The site we are concerned with today is a mixed one. Part of it is helix, offering greasy side chains beside polar and acidic ones, and part is loop, where charged, polar and hydrophobic residues sit close together. A binder has to bury enough nonpolar surface to hold on, while still giving the polar and charged groups something suitable to face.

The target is a MerR family transcriptional regulator from Bacteroidota, possibly only one domain of it. Proteins of this family bind DNA and regulate transcription. The binder is a nanobody, a single antibody domain that makes contact largely through three loops, CDR1, CDR2 and CDR3. Every structure and every change in binding I describe was computed by a model; none was measured in an experiment.

Target sequence: MMKEDNPLTKLYYAISEVADMLHIAPSVIRYWETEFTQIHPAKNSKGERKFTAKDIEILQQIHYLVKDKGFTIEGARKELDAQKQEKKEDQQLLVKLRELRKKITQFKEQLS

Starting nanobody: EVQLVESGGGLVQAGGSLRLSCVASGIFYISVWMAWYRQPPGNERDWVATILGDSTKYADSVKGRFTVSRDNAKNTLYLQMNSLEPEDTATYYCWDQLRKIWGQGTLVTVSS

The predicted pose of the binder on its target:
Amino acid sequence: MMKEDNPLTKLYYAISEVADMLHIAPSVIRYWETEFTQIHPAKNSKGERKFTAKDIEILQQIHYLVKDKGFTIEGARKELDAQKQEKKEDQQLLVKLRELRKKITQFKEQLS
Amino acid sequence: EVQLVESGGGLVQAGGSLRLSCVASGIFYISVWMAWYRQPPGNERDWVATILGDSTKYADSVKGRFTVSRDNAKNTLYLQMNSLEPEDTATYYCWDQLRKIWGQGTLVTVSS
């Protein structure tokens, strides 16, 4: 059974498209790119920025923190860094739990 | 962590209307890029509608009958479903395209 396509699903979006989505000027996006290391869109052969869905999600987070919650740029940067570290720690915990499971299985085999 | 919770499903007679809601919990905003999908009994999930910024698109089977909208102040995505038909019977899911997360679903049953 074939799924009907979602016609708005592109791999890359131009800066003007992202600016329209977020209701901000392209210059604001360029400024945030300089202030947030999490934003590093690829560029095409003409040097034009190409934004992925992940880039857009990060930009929307920044927009929310700065425009809606009133964070300073530094405060928003710290918040994004804290969220990234939390995800990294969660992934590391999952790896450790998987390794513990293997050790428990090996120990059970030794007892038998 | 972000969770999506759909509501507003239920039993309705053919020709009737329902409005579905999708609320993002654990975050402060609905993504700029959201969609609705539905899964009829015994079938795969089918795309229904997408909203990206102010742009909307609909599957042909629902065009003119369904309207997707967003209320950012309420952090809520809506699907207004009019002129419902028995073929619209399905579990309806909201989808966050940026975060790649599904809601848990709300069942809509349209009786003849």

Numbering runs sequentially along each chain as shown, not by an antibody scheme. In the starting model, the binder's CDR1 lay along the target's Gln60 and Tyr64, with Trp33 reaching Leu8, Thr9 and Tyr13. CDR2 and the framework residue Trp47 covered the loop from Glu4 to Leu8, and Leu98 in CDR3 sat against Ala53, Ile56 and Glu57. This design was the first lead.

## Step 1: Ser31→Tyr

Modelled in complex with the target, the Ser31→Tyr variant was seemingly a much weaker binder, so the lead stayed as it was. Ser31 is in CDR1, where it made only slight contact with the target's Gln60. With tyrosine there, the model could not settle on a reliable placement, so no new contacts can be read. One inference is that the far larger side chain was hard to fit.

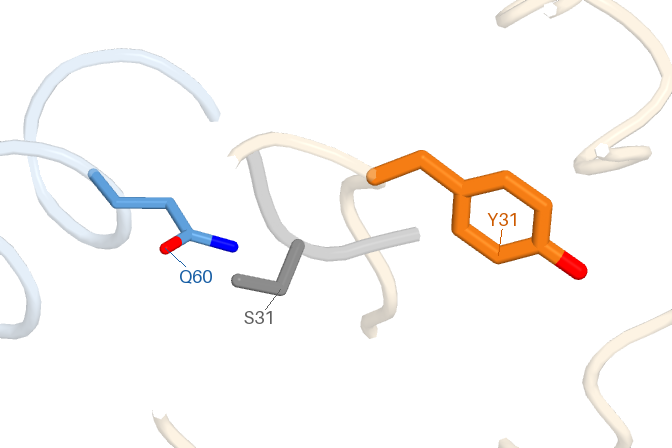
Close-up of Ser31→Tyr near the target's Gln60, with the old side chain in gray, the new one in orange and the target in blue. Here and below, any dashes link polar atoms that lie close in one sampled model; the discussion ignores those that don't recur across predictions.

## Step 2: Val32→Gln

For Val32→Gln, the predicted direction of binding was steeply downward, and the substitution was dropped. In the lead, the CDR1 residue Val32 packed against the target's Met21 and Gln60, and its backbone hydrogen-bonded to Gln60. The variant's position was too uncertain to show what replaced this. Glutamine is polar where valine is greasy, which probably suits a neighbor like Met21 less well.

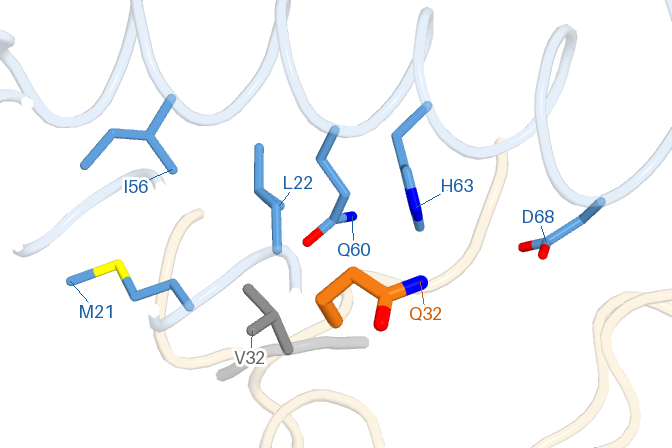
Close-up of Val32→Gln with the target's Met21, Leu22, Ile56, Gln60, His63 and Asp68.

## Step 3: Val32→Tyr

The same position was changed again, to tyrosine, and predicted affinity for the target worsened by a large margin. The lead kept Val32, with its packing on the target's Met21 and Gln60. Again the modelled pose was unreliable, so the loss cannot be traced to a particular contact. Tyrosine is much bulkier than valine and carries a polar hydroxyl, and either feature may have been unwelcome here.

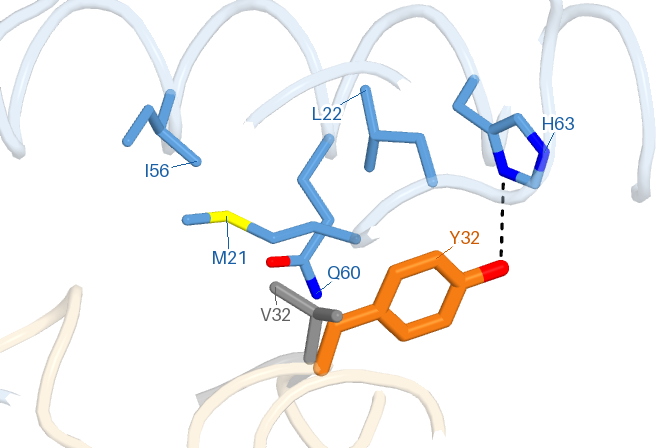
Close-up of Val32→Tyr with the target's Met21, Leu22, Ile56, Gln60 and His63.

## Step 4: Ser31→Leu

With Ser31→Leu, the predicted affinity class was severely compromised, and the lead did not change. This was the CDR1 serine that only grazed the target's Gln60. Leucine is greasy, whereas the tyrosine tried earlier was aromatic with a hydroxyl; what they share is being larger than serine. Size is therefore a reasonable suspect, although the model gave no dependable contacts for leucine.

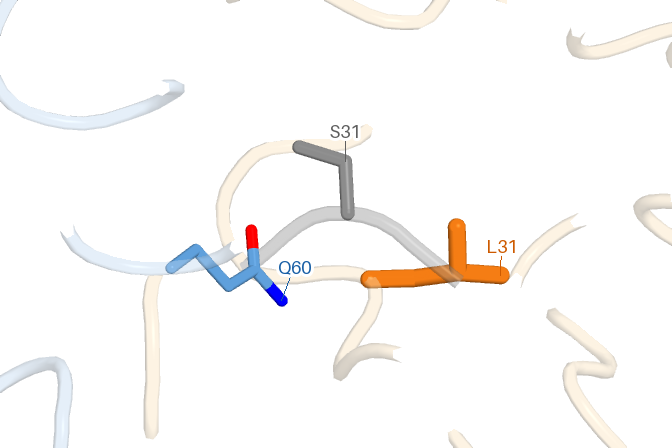
Close-up of Ser31→Leu near the target's Gln60, with the variant laid onto the earlier design's pose.

## Step 5: Tyr29→Val/Ala35→Val/Gly53→Phe

Set against the current lead, the variant carrying all three substitutions was predicted to be a weaker binder of the target, and none was kept. Tyr29, in CDR1, had packed on the target's Gln60 and Tyr64. Ala35, also in CDR1, lay lightly against Asn6, and Gly53, in CDR2, lightly against Met21. Valine at 29 gives up an aromatic ring, which may have cost something beside Tyr64. But the three changes came together and the pose was unclear, so the loss cannot be assigned to any one of them.

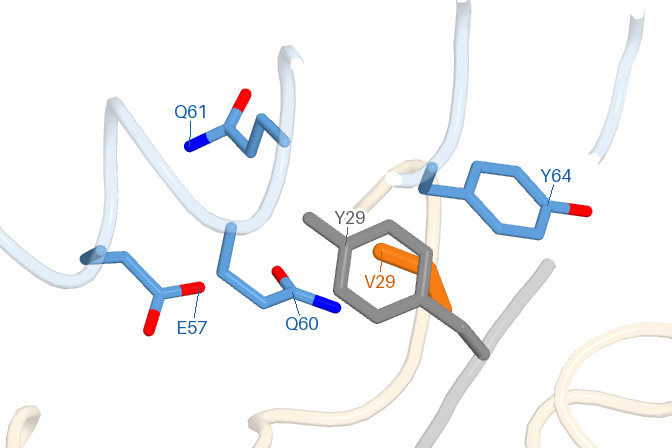
Close-up of Tyr29→Val, from the triple variant, with the target's Glu57, Gln60, Gln61 and Tyr64.

## Step 6: Ser31→Asp

In the modelled complex, Ser31→Asp seemingly made a far weaker binder, and serine remained in the lead. Aspartate adds a negative charge next to the target's Gln60, a residue Ser31 had only brushed. It is also larger than serine, as were the other replacements tried here. The model offered no trustworthy new contacts, so whether charge or size mattered more is open.

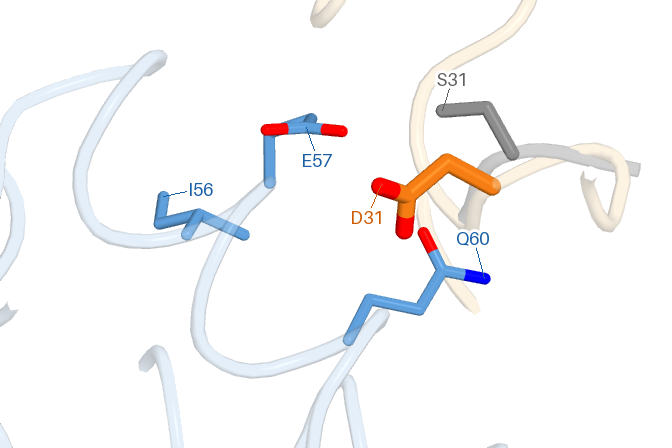
Close-up of Ser31→Asp with the target's Ile56, Glu57 and Gln60, with the variant laid onto the earlier design's pose.

## Step 7: Tyr29→Asp

Tyr29→Asp sent predicted binding to the target sharply downward, so the lead kept its tyrosine. That CDR1 ring had packed against the target's Gln60 and Tyr64. Aspartate is small and charged, and it has no ring to lay against either. Losing that aromatic surface is a likely reason for the drop, though the variant's own contacts could not be modelled reliably.

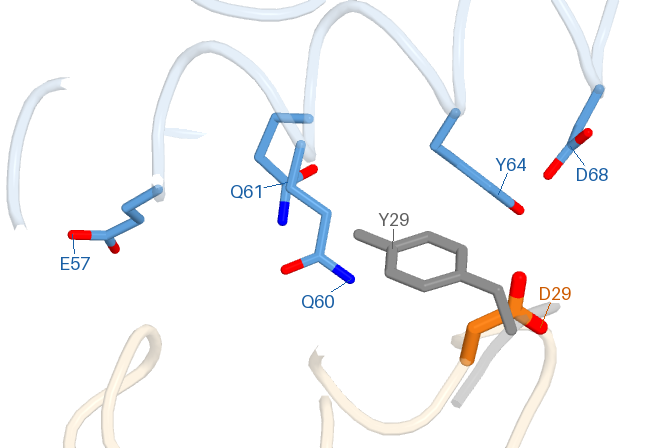
Close-up of Tyr29→Asp with the target's Glu57, Gln60, Gln61, Tyr64 and Asp68.

## Step 8: Arg99→Tyr

With Arg99→Tyr, predicted affinity for the target was much worse, and the substitution was not carried forward. Arg99 is in CDR3, and in the lead it touched the target's Glu57 only lightly. Tyrosine removes a positive charge from beside a negative one, which may explain part of the loss. With no settled pose for the variant, that remains an inference.

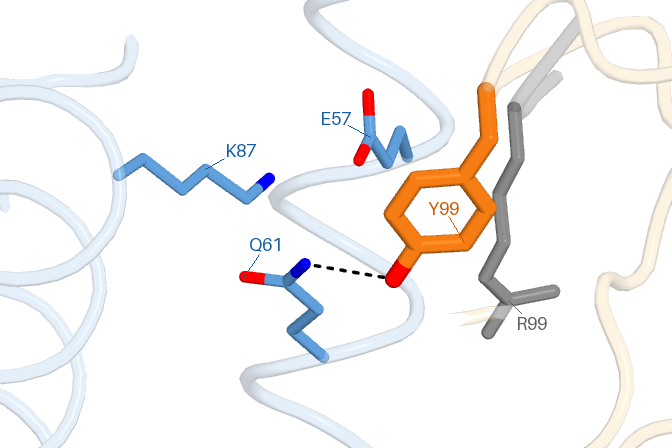
Close-up of Arg99→Tyr with the target's Glu57, Gln61 and Lys87.

## Step 9: Gly53→Met

The predicted affinity class for Gly53→Met was badly compromised, and the lead stood. Gly53 sits in CDR2, just touching the target's Met21. Methionine might look like a good partner for another methionine, but the model found no dependable arrangement for it. Glycine has no side chain at all, so the added bulk may simply have been too much.

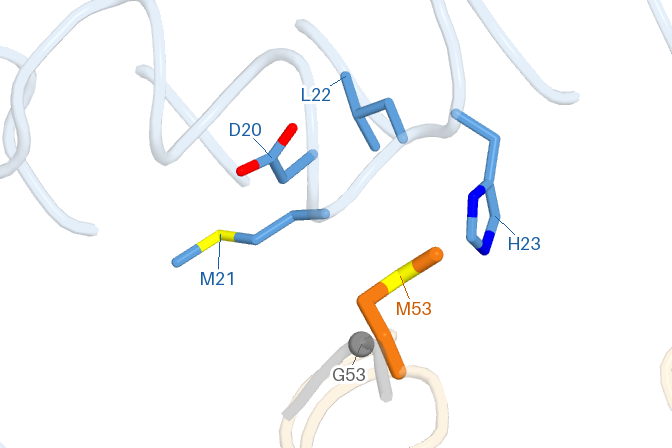
Close-up of Gly53→Met with the target's Asp20, Met21, Leu22 and His23.

## Step 10: Gly53→Phe

Set against the lead, the variant with Gly53→Phe alone was predicted to be a much weaker binder of the target. The lead therefore kept glycine, with its light touch on the target's Met21. Phenylalanine, like methionine, is greasy and large, and again no reliable contacts emerged. Bulk at this CDR2 position remains the simplest suspect.

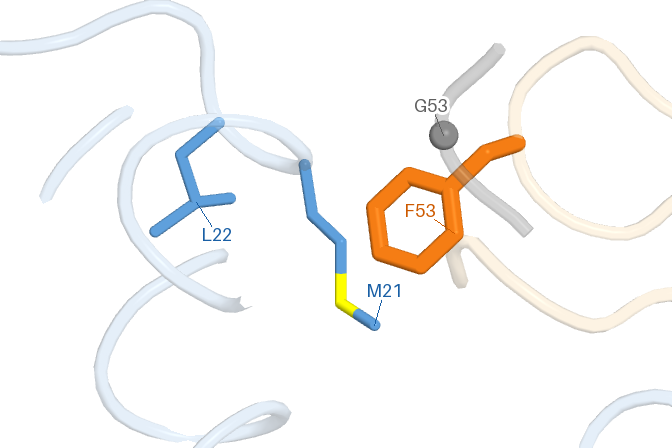
Close-up of Gly53→Phe with the target's Met21 and Leu22.

## Step 11: Phe28→Pro

In the modelled complex, Phe28→Pro was seemingly a stronger binder, and it became the current lead. Residue 28, in CDR1, packed on the target's Tyr64 both before and after, so its own contacts do not account for the gain. The visible difference was in CDR3, where the binder's Arg99 now packed on the target's Glu57 and formed a salt bridge with it. That pairing of opposite charges may have contributed.

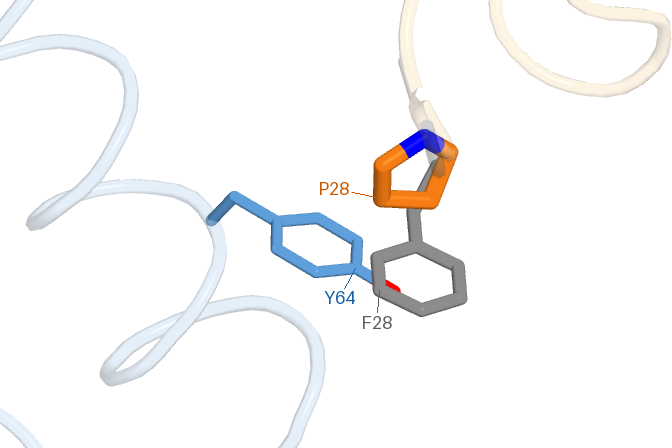
Close-up of Phe28→Pro with the target's Tyr64.

## Step 12: Tyr29→Leu

On the new lead, with Pro28 in place, Tyr29→Leu took predicted binding strongly downward and was not kept. The tyrosine now packed on the target's Gln60, Gln61 and Tyr64; leucine still reached Gln60 and Tyr64 but lost Gln61. The binder's Asp54 gained packing on the target's His23, evidently without making up the difference. Leucine is greasy but not aromatic, so the missing ring is a plausible cause.

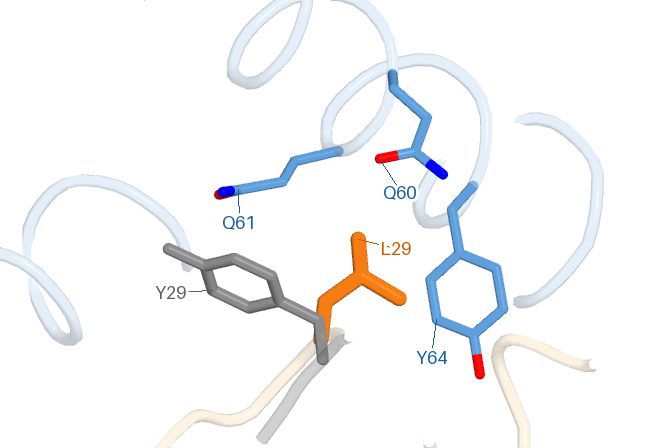
Close-up of Tyr29→Leu with the target's Gln60, Gln61 and Tyr64, with the old binder laid onto the new pose.

## Step 13: Trp33→Phe

With Trp33→Phe, predicted affinity for the target improved, and the variant became the lead, carrying Pro28 and Phe33. Trp33, in CDR1, had packed on the target's Leu8, Thr9, Tyr13 and Ala53, and its side chain had hydrogen-bonded to the backbone of Leu8. Phenylalanine kept only the packing on Leu8 and Tyr13. The contact list therefore shrank while the prediction rose, and the contacts don't explain why. Perhaps the smaller ring fitted more comfortably.

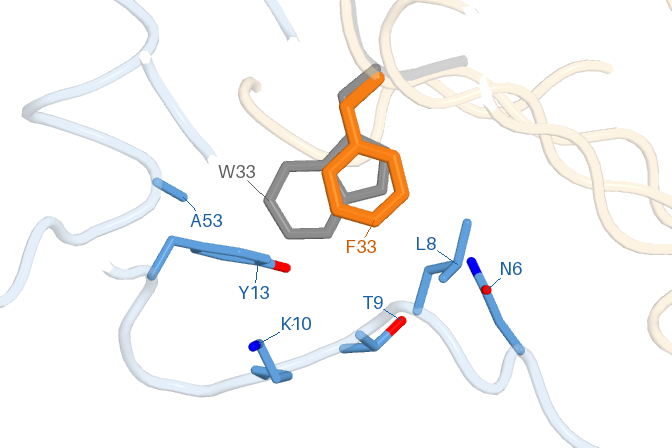
Close-up of Trp33→Phe with the target's Asn6, Leu8, Thr9, Lys10, Tyr13 and Ala53.

## Step 14: Tyr29→Phe/Lys57→Arg/Leu98→Ile

For these three substitutions together, the predicted affinity class was compromised, and the lead was left alone. Yet all three new side chains kept their predecessors' partners on the target: Gln60, Gln61 and Tyr64 for residue 29, Pro7 and Leu8 for residue 57, and Ala53, Ile56 and Glu57 for residue 98. Elsewhere, the binder's Phe33 gained packing on Thr9, while its Glu44 lost a salt bridge with the target's Lys3. That lost charge pair may have mattered, but the blame cannot be divided among the three changes.

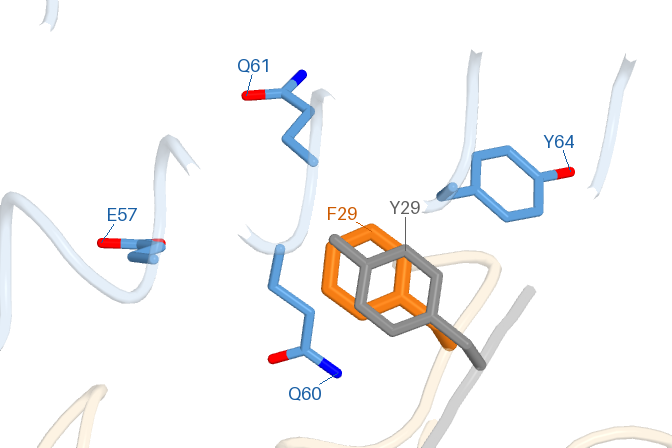
Close-up of Tyr29→Phe, from the triple variant, with the target's Glu57, Gln60, Gln61 and Tyr64.

## Step 15: Tyr29→Ser

Set against the current lead, the Tyr29→Ser variant was predicted to be a far weaker binder of the target, and it was dropped. Tyrosine's packing on the target's Gln60, Gln61 and Tyr64 dwindled to a faint touch on Gln60 and Tyr64. The neighboring Val32 also lost its packing on Gln60, although Phe33 gained Thr9. Serine is probably too small to cover this surface.

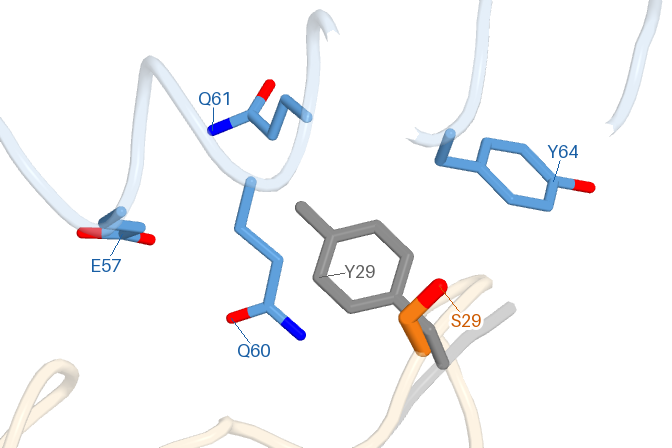
Close-up of Tyr29→Ser with the target's Glu57, Gln60, Gln61 and Tyr64.

## Step 16: Arg99→His

In the modelled complex, Arg99→His was seemingly a weaker binder, so arginine stayed in the lead. Arg99 had packed on the target's Glu57 and formed a salt bridge with it. Histidine still packed there and made a hydrogen bond, but the salt bridge was gone. Since histidine is often uncharged near neutral pH, a weaker attraction to the glutamate is a fair inference. A new contact between the binder's Phe33 and Thr9 did not offset the loss.

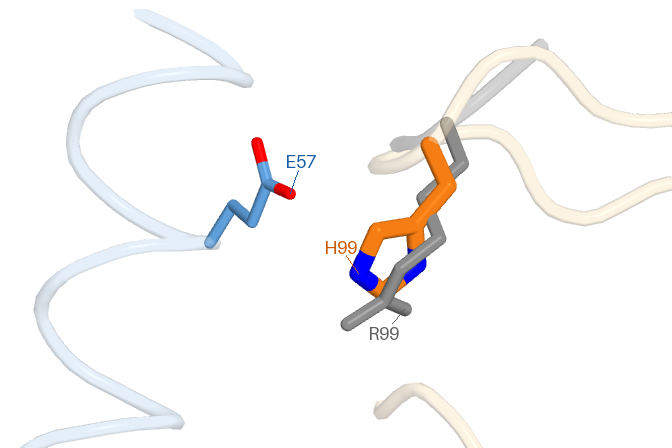
Close-up of Arg99→His with the target's Glu57.

## Step 17: Val32→Ile/Ser55→Thr/Gln97→Glu

With this trio, the predicted direction of binding was upward, and all three substitutions entered the lead. In CDR1, Val32 had packed only on the target's Gln60; Ile32 packed on Met21, Leu22 and Gln60, and the backbone hydrogen bond to Gln60 remained. In CDR2, Ser55 had made no lasting contact, and Thr55 grazed Leu8. In CDR3, Gln97 had lightly touched Asn6, Thr9 and Ala53, while Glu97 packed on Thr9 and hydrogen-bonded to it. Isoleucine's extra greasy surface may have helped, but the trio was never separated, so credit belongs to the set.

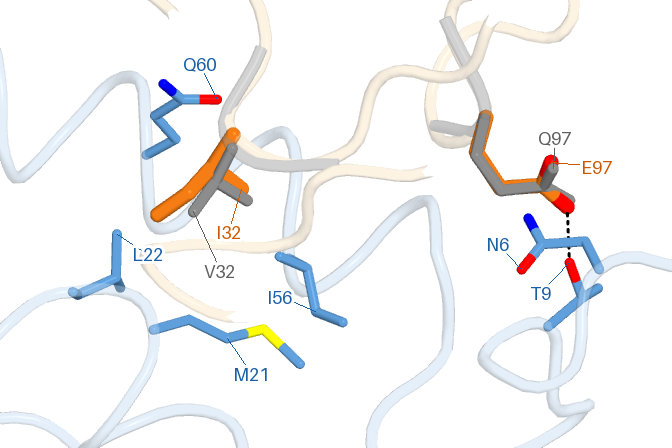
Close-up of Val32→Ile and Gln97→Glu with the target's Asn6, Thr9, Met21, Leu22, Ile56 and Gln60.

## The overall best design

That last lead was the best design overall. It carried Phe28→Pro, Val32→Ile, Trp33→Phe, Ser55→Thr and Gln97→Glu, and was predicted to bind far more strongly than the starting nanobody.

Final nanobody: EVQLVESGGGLVQAGGSLRLSCVASGIPYISIFMAWYRQPPGNERDWVATILGDTTKYADSVKGRFTVSRDNAKNTLYLQMNSLEPEDTATYYCWDELRKIWGQGTLVTVSS

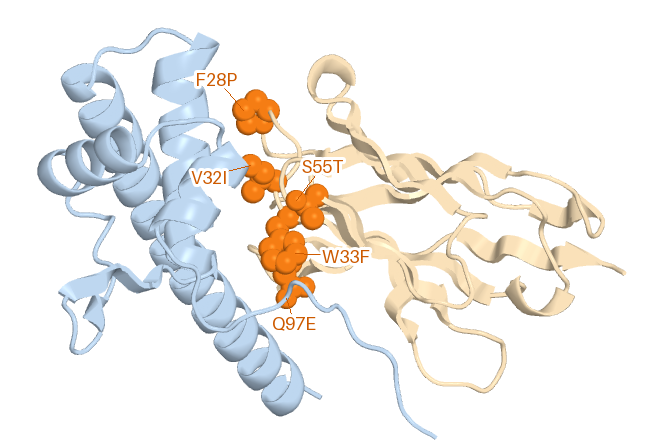
The whole final complex, with the target in pale blue, the binder in pale orange and the side chains that differ from the start as orange spheres.

## What this target wants from a binder

The predictions favor a CDR1 that pairs an aromatic residue with a compact greasy one. At position 29, tyrosine lies against the target's Gln60, Gln61 and Tyr64. Aspartate, leucine and serine each cost a great deal there on their own, while valine and phenylalanine appeared only in weaker combinations. At 32, a branched aliphatic side chain fits best: glutamine and tyrosine did badly, and isoleucine arrived in a successful trio. Proline at 28 and phenylalanine at 33 were each favored over the original residue.

The target's Glu57 calls for a positive charge, and Arg99 supplies it better than histidine or tyrosine did. Glutamate at 97, facing Thr9, looks promising but was not tested alone. Leu98 against Ala53, Ile56 and Glu57, and Trp47 over the Glu4 to Pro7 stretch, supply greasy contact. Isoleucine at 98 was seen only in a weaker combination, and Trp47 was never varied.

What the predictions advise against is bulk at the margins. Ser31 and Gly53 barely met the target, yet every larger replacement tried alone at either position was predicted to be much worse. Light contact, then, was not a sign of spare room. One feature remains unexplored: the binder's Asp60 sits near the target's Glu4, two like charges close together, although its backbone also hydrogen-bonds to that residue.